# Tuning a helical minibinder against a grass repeat protein

The target is the pentacotripeptide-repeat region of a PRORP domain-containing protein from the grass family, Poaceae. Its site is mostly helical, with a hydrophobic stretch bordered by loops and polar side chains. The binder is a 63-residue miniprotein that faces this site with two helices.

Target sequence: MADRGVLPNRVFVRTLVDGVCAQGRVADAYDVVERVVGDGSVSSGQCYNVLLVCLCRVGMVAEAEGLAQRMMKKGVQVTPLAGSSMVRALCRRKRLLDACYWLAVMDENGVLCDSDVYASLLLGLCEEGHAPEASALGRKVVEMGIHIEAPCADRLVEFLKRYGDEELASHILGLRRCPEELSI

Starting binder: NEASREFWERYAELNEENKRKLYEALEEAVANGESADEVREKVKRIMSEYNDSLIELLREATQ

The two are predicted to dock like this:
């Protein structure tokens, strides 16, 4: 009988889950996570967050949503990396209001997602005509001082001016960053 | 402990075996002029076998 006390670390779990997810072997990824969680060798939070990130990366958004909901039900906190991955996956699917929902849930739990997802979602909201949501998120971006890459910022400013929100457009322009002036 | 040490030793062996298989596959690909697709499929198979070995190791350790 194998010794249940053998303790793989989080690196082993990440390596294996990443490997099987990359090959489309999601059922094996779940099995690995549940075994390690059941064994107690790595915390459930670490394991589920690794799996959540992997599901988002391979584009299995429906499964990622289900997992995230179960994690919240069990009191397992979603990490900044996993939360950002979910928002990105939703944005790629043009499910922008769902992305707003998940971002708000992350904020309510004190989880600060990667800065780039805020800019990406804001631009998507503008492009799809979700003016109230774009305005609210834009004010949050300004309050947080999130710098925005020049191409994205320029497009945001154009949309915001067209929607009549000149003040927010001006503030977003102030956050504009040109990523390379051939930095040395 | 001894069980943890045995796990890590077996894991290290599997990693070294996998590295060796990958290097040998790359050498063969160059020697035989294999296409990018042929190399990709060979590597995919090697990694699939590696992942299977790791799953089995985990199953044995947690059963």
């Amino acid at each position: 009988m194998a010794d249940r006390g053998v303790l793989p670390n989080r690196v082993f779990v990440r390596t294996l889950v990443d490997g099987v997810c990359a090959q489309g072997r999601v059922a094996d990824a779940y099995d690995v996570v549940e075994r390690v969680v059941g064994d107690g060798s790595v915390s459930s939070g670490q394991c589920y967050n690794v799996l959540l990130v992997c599901l988002c990366r391979v584009g299995m958004v429906a499964e990622a949503e289900g997992l995230a909901q179960r994690m919240m039900k069990k009191g397992v906190q979603v990490t900044p990396l996993a939360g950002s991955s979910m928002v990105r996956a939703l944005c790629r699917r043009k499910r922008l209001l769902d992305a707003c929902y998940w971002l708000a849930v992350m904020d309510e739990n004190g989880v600060l997602c990667d800065s780039d997802v805020y800019a990406s979602l804001l631009l998507g909201l503008c492009e799809e005509g979700h003016a109230p949501e774009a305005s609210a998120l834009g004010r949050k971006v300004v309050e947080m001082g999130i710098h925005i890459e020049a191409p994205c910022a320029d497009r945001l400013v154009e949309f915001l001016k067209r929607y009549g929100d000149e003040e927010l457009a001006s503030h977003i322009l102030g956050l504009r960053r040109c990523p390379e002036e051939l930095s040395i | 402990n001894e069980a943890s040490r045995e796990f890590w030793e077996r894991y290290a062996e599997l990693n070294e075996e996998n590295k060796r298989k990958l290097y040998e596959a790359l050498e063969e690909a160059v020697a035989n002029g294999e296409s990018a697709d042929e190399v990709r499929e060979k590597v995919k198979r090697i990694m699939s076998e590696y992942n299977d070995s790791l799953i089995e190791l985990l199953r044995e350790a947690t059963q």

All structures and binding effects here are computed, not measured. Each candidate is built from the best design so far and compared with it.

## Contacts along the two helices

The first candidate is Y11F+M47L. Binder Y11, on helix 1, rests against target F12, while M47, on helix 2, grazes target Q23. The candidate ranks far worse, and its placement on the target is uncertain. Both changes are chemically conservative, and the contacts do not explain the loss.

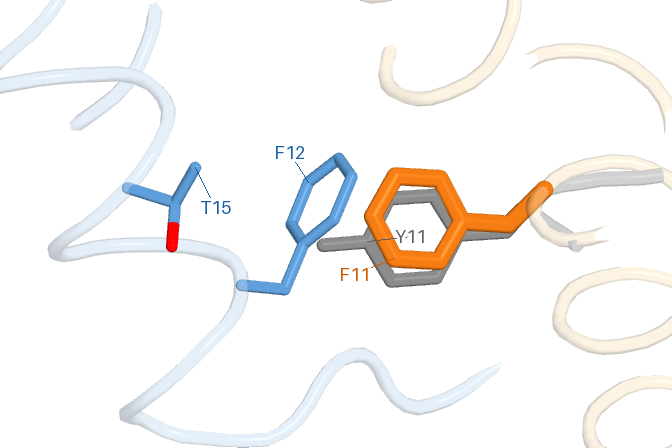
Y11F, overlaid on the earlier pose near target F12 and T15, with the old side chain gray, the new one orange and target residues blue. Each close-up shows one of several predicted models, with close polar atoms joined by dashes; only those that persist from model to model count as bonds in the text.

M47V+R59V alters that same methionine and binder R59, which lies against target R35 despite their shared positive charge. The predicted loss is large, with no reliable binding arrangement. Removing a repulsion sounds helpful, but β-branched valine is a poor helix former, and introducing two may unsettle helix 2.

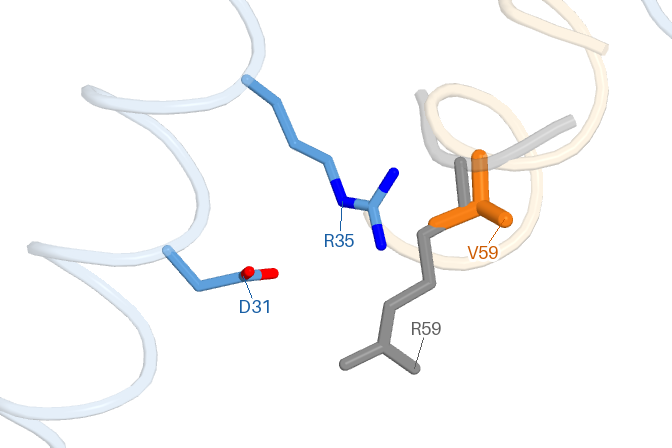
R59V, overlaid on the earlier pose near target D31 and R35.

In D52N+A61G, binder D52 gives up the charge behind its salt bridge to target R25; A61 has no lasting target contact. The pair is predicted to bind far worse and finds no dependable pose. Losing the ion pair could be responsible, as could glycine loosening the helix end.

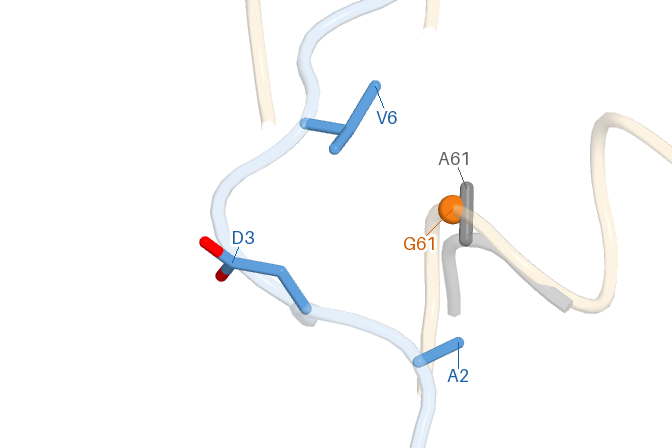
A61G, overlaid on the earlier pose near target A2, D3 and V6.

F7M+Y11V replaces two helix 1 aromatics: F7 contacts target P8 and F12, and Y11 also meets F12. The predicted effect is strongly negative, leaving the complex poorly defined. Flexible methionine and short valine probably cannot supply the broad surface of the rings.

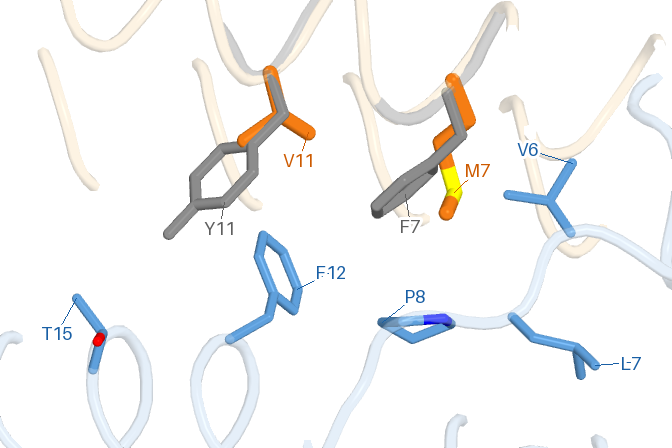
F7M and Y11V, overlaid on the earlier pose near target V6, L7, P8, F12 and T15.

A3V+T62E acts at both ends of the binder, where A3 brushes target V6 and T62 sits against target D39. It ranks far worse, without a trustworthy placement. Glutamate would bring a negative charge beside D39, a plausible cause, though the valine may also contribute.

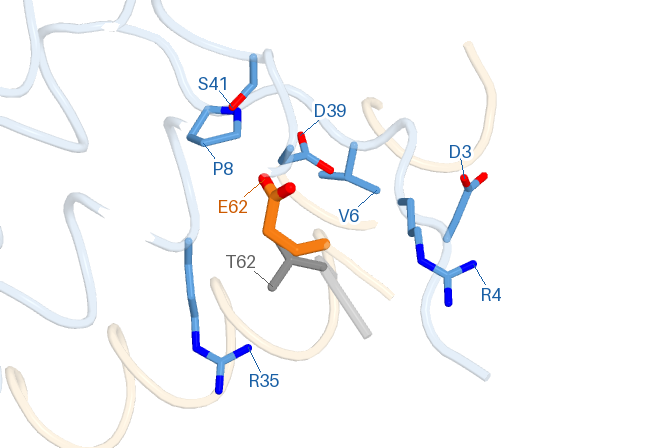
T62E, overlaid on the earlier pose near target residues including P8, R35 and D39.

## The middle and end of helix 2

D52S+R59S puts serine in place of the binder residues facing target R25 and R35. A large predicted loss follows, and the binder's position is unresolved. Any relief of repulsion at R35 may be outweighed by losing the R25 salt bridge and the contact made by the long arginine side chain.

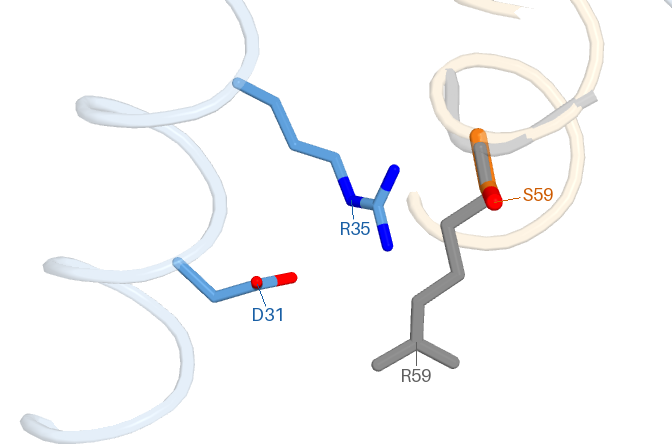
R59S, overlaid on the earlier pose near target D31 and R35.

L54E+R59I again replaces the arginine beside target R35, along with binder L54, which nestles against target F12 and L16. The changes are predicted to be highly deleterious, and no convincing complex emerges. Burying a carboxylate against hydrophobic residues is costly, making L54E a likely contributor.

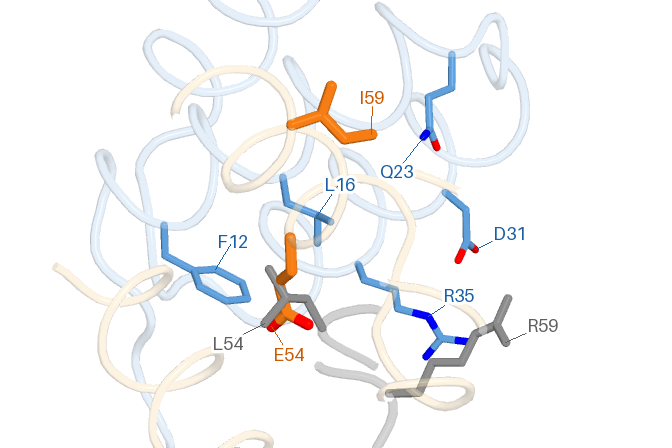
L54E and R59I, overlaid on the earlier pose near target F12, L16, Q23, D31 and R35.

L54I+T62A swaps the leucine on target F12 and L16 for its isomer and trims the threonine next to target D39. This candidate is predicted to bind far worse, with an uncertain pose. Position 54 may need leucine's shape as well as its hydrophobicity, or the threonine may be what is missed.

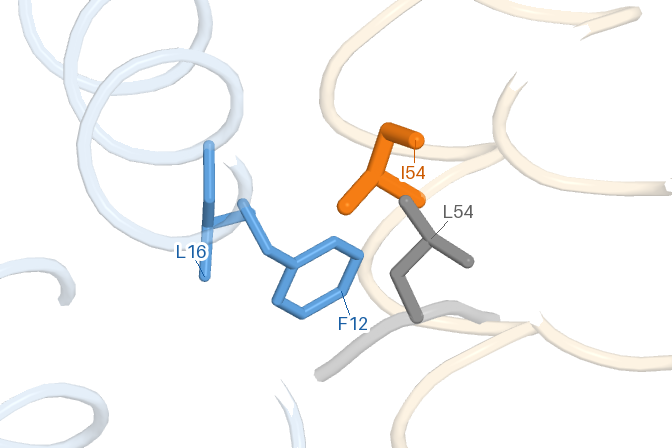
L54I near target F12 and L16.

## Helix 1 and the target's N-terminal loop

W8N+Y11F changes binder W8, which lies over target P8 and N9, and removes the hydroxyl from Y11, beside target F12. It ranks better and replaces the starting binder as the best design so far.

N8 only grazes target N9, while F11 contacts target V11 as well as F12. On helix 2, binder Y50 now meets target T15, T62 gains a hydrogen bond to target R35, and R59 eases away from R35. Shedding the bulky tryptophan may let the binder settle differently, with phenylalanine suiting its nonpolar neighbors. Y11F also appeared in the first candidate, so its effect should be judged together with the change that accompanies it.

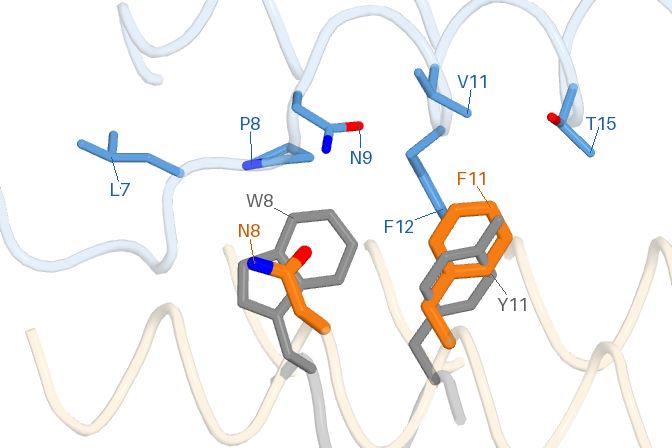
Y11F and W8N near target L7, P8, N9, V11, F12 and T15.

F7Y+K44Q comes next. Binder F7 now touches target V6, P8 and F12, and K44, on helix 2, makes a backbone hydrogen bond with target Q23. The result is a predicted gain, and both changes are carried forward with W8N+Y11F.

Y7 rests on target L7, which binder N8, F11 and L57 now contact too. Q44 preserves the backbone bond, as expected of an interaction that does not need the lysine side chain. Gathering around the hydrophobic L7 probably helps, although neither change can be credited alone.

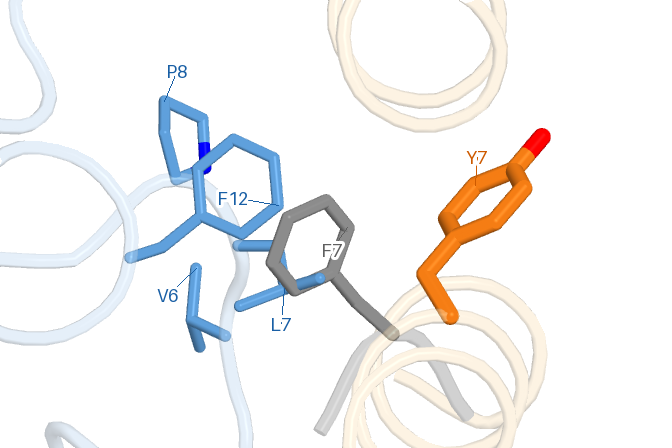
F7Y near target V6, L7, P8 and F12.

N8A+F11Y shortens binder N8, which touches target L7, and restores the hydroxyl at position 11, whose ring lies among target L7, F12 and T15. The predicted effect is negative, so the changes are dropped. A8 contacts target G5 instead, and Y11 hydrogen-bonds to T15, but binder Y50 loses its contact with T15. The new hydrogen bond apparently does not repay the lost packing.

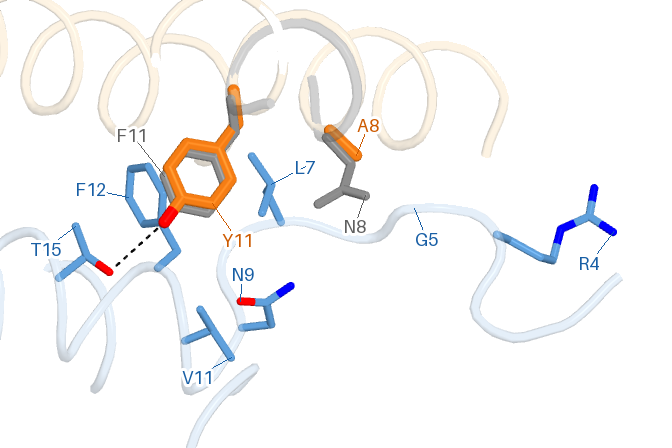
F11Y and N8A near target residues including G5, L7, F12 and T15.

## Polar contacts on helix 2

N51D+T62N changes two hydrogen-bonding residues. Binder N51 sits against target G19 and V20 and bonds to the G19 backbone and to Q23. T62 touches target P8, R35 and D39 and bonds to R35. The candidate ranks far worse, with no dependable placement. Aspartate lacks asparagine's hydrogen-donating amide and would be charged in a snug spot. Asparagine at 62, meanwhile, lacks the methyl group that may help threonine fit.

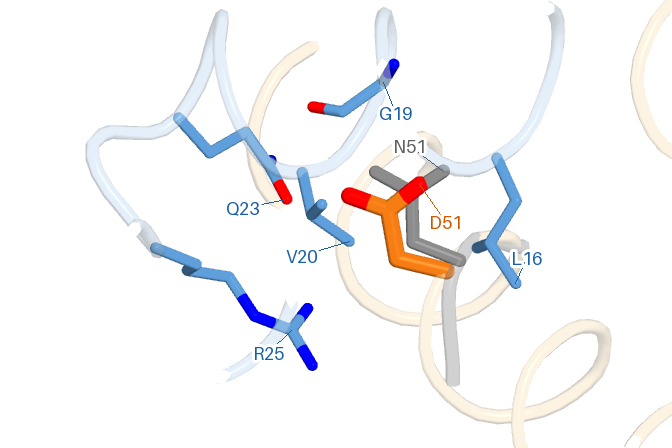
N51D, overlaid on the earlier pose near target L16, G19, V20, Q23 and R25.

## The target-facing side of helix 1

N8Y+F11W enlarges binder N8, next to target L7, and F11, next to target L7, F12 and T15. It is predicted to bind worse. Y8 makes only glancing contact with L7 and N9. W11 meets V11 and F12 but leaves L7 and T15, and binder Y50 also loses T15. The larger rings seem to disturb the fit more than they extend it.

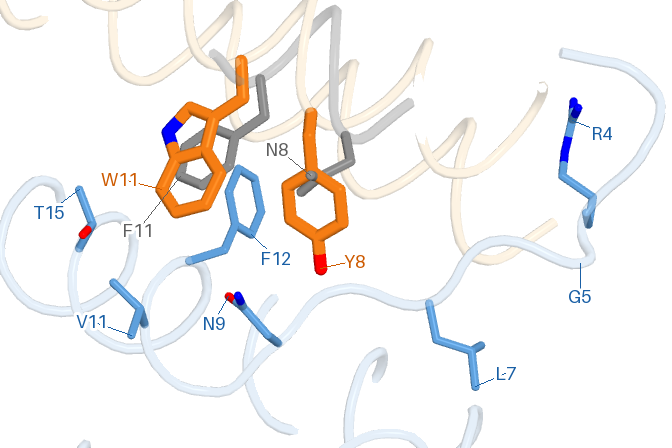
F11W and N8Y near target residues including L7, N9, V11, F12 and T15.

S4F+N8K replaces binder S4 and N8, which lie against target V6 and L7, respectively. The predicted loss is large, and the binding arrangement becomes uncertain. Phenylalanine may crowd the loop, or charged lysine may sit poorly beside L7.

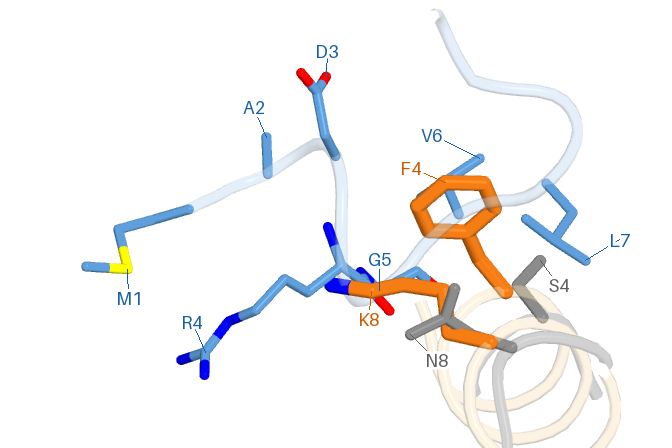
N8K and S4F, overlaid on the earlier pose near target residues M1 through L7.

## Facing target R25 and R35

D52E+R59E lengthens the binder's salt-bridge partner for target R25 and reverses the charge of R59, which now only skims target R35. The pair is predicted to be highly deleterious, and no reliable pose results. Charge alone would favor this design, so the R25 bridge may depend on aspartate's shorter reach. R59 may also matter in a way its light contact does not reveal.

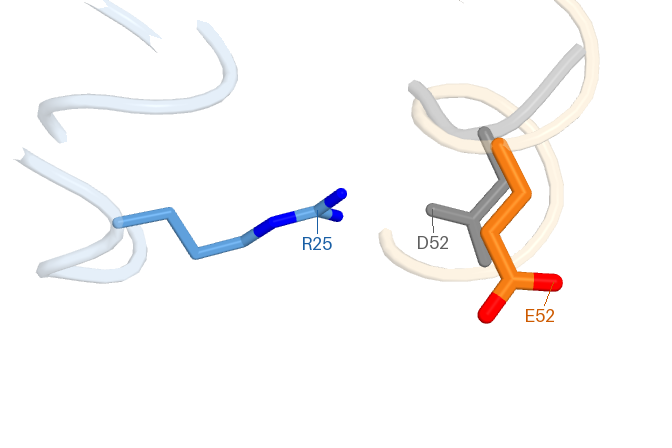
D52E, overlaid on the earlier pose near target R25.

## What the target wants

The best design overall carries F7Y+W8N+Y11F+K44Q. It ranks far better than the starting binder, and its interface is modelled with confidence.

Final binder: NEASREYNERFAELNEENKRKLYEALEEAVANGESADEVREKVQRIMSEYNDSLIELLREATQ

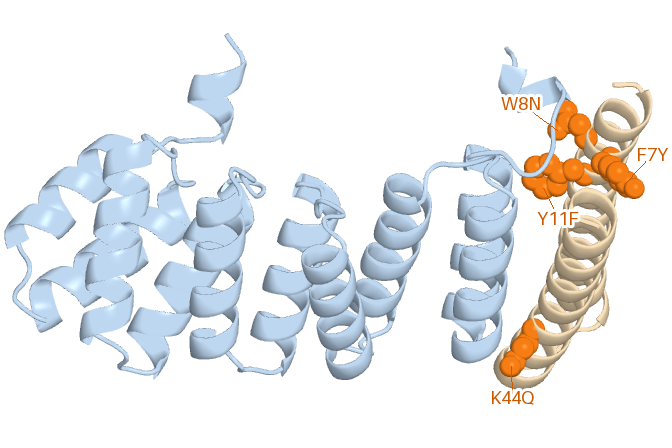
The final complex, with the target pale blue, the binder pale orange and side chains that differ from the start as orange spheres.

The predictions favor a hydrophobic center. Binder L54, I55 and L58 together cover target F12 and L16, with L58 reaching P8, V32, R35 and V36. Binder Y7, N8, F11 and L57 surround target L7, while F11 and Y50 meet T15. The preferred helix 1 combination is small S4, aromatic Y7, compact and neutral N8, and phenylalanine at 11.

Around that center, the predictions favor specific polar partners: binder N51 for target G19 and Q23, D52 for R25, and T62 for R35. Q44 maintains a backbone bond with Q23.

The changes to avoid are added bulk at binder positions 4 and 11, large side chains at 8, and acids at 51, 54 or 62. Every candidate replacing M47, D52, L54, R59 or T62 ranks far worse, even when the swap looks conservative. Because the changes all come in pairs, these preferences remain inferences, but the predictions favor preserving those helix 2 residues while adjusting how helix 1 meets the loop.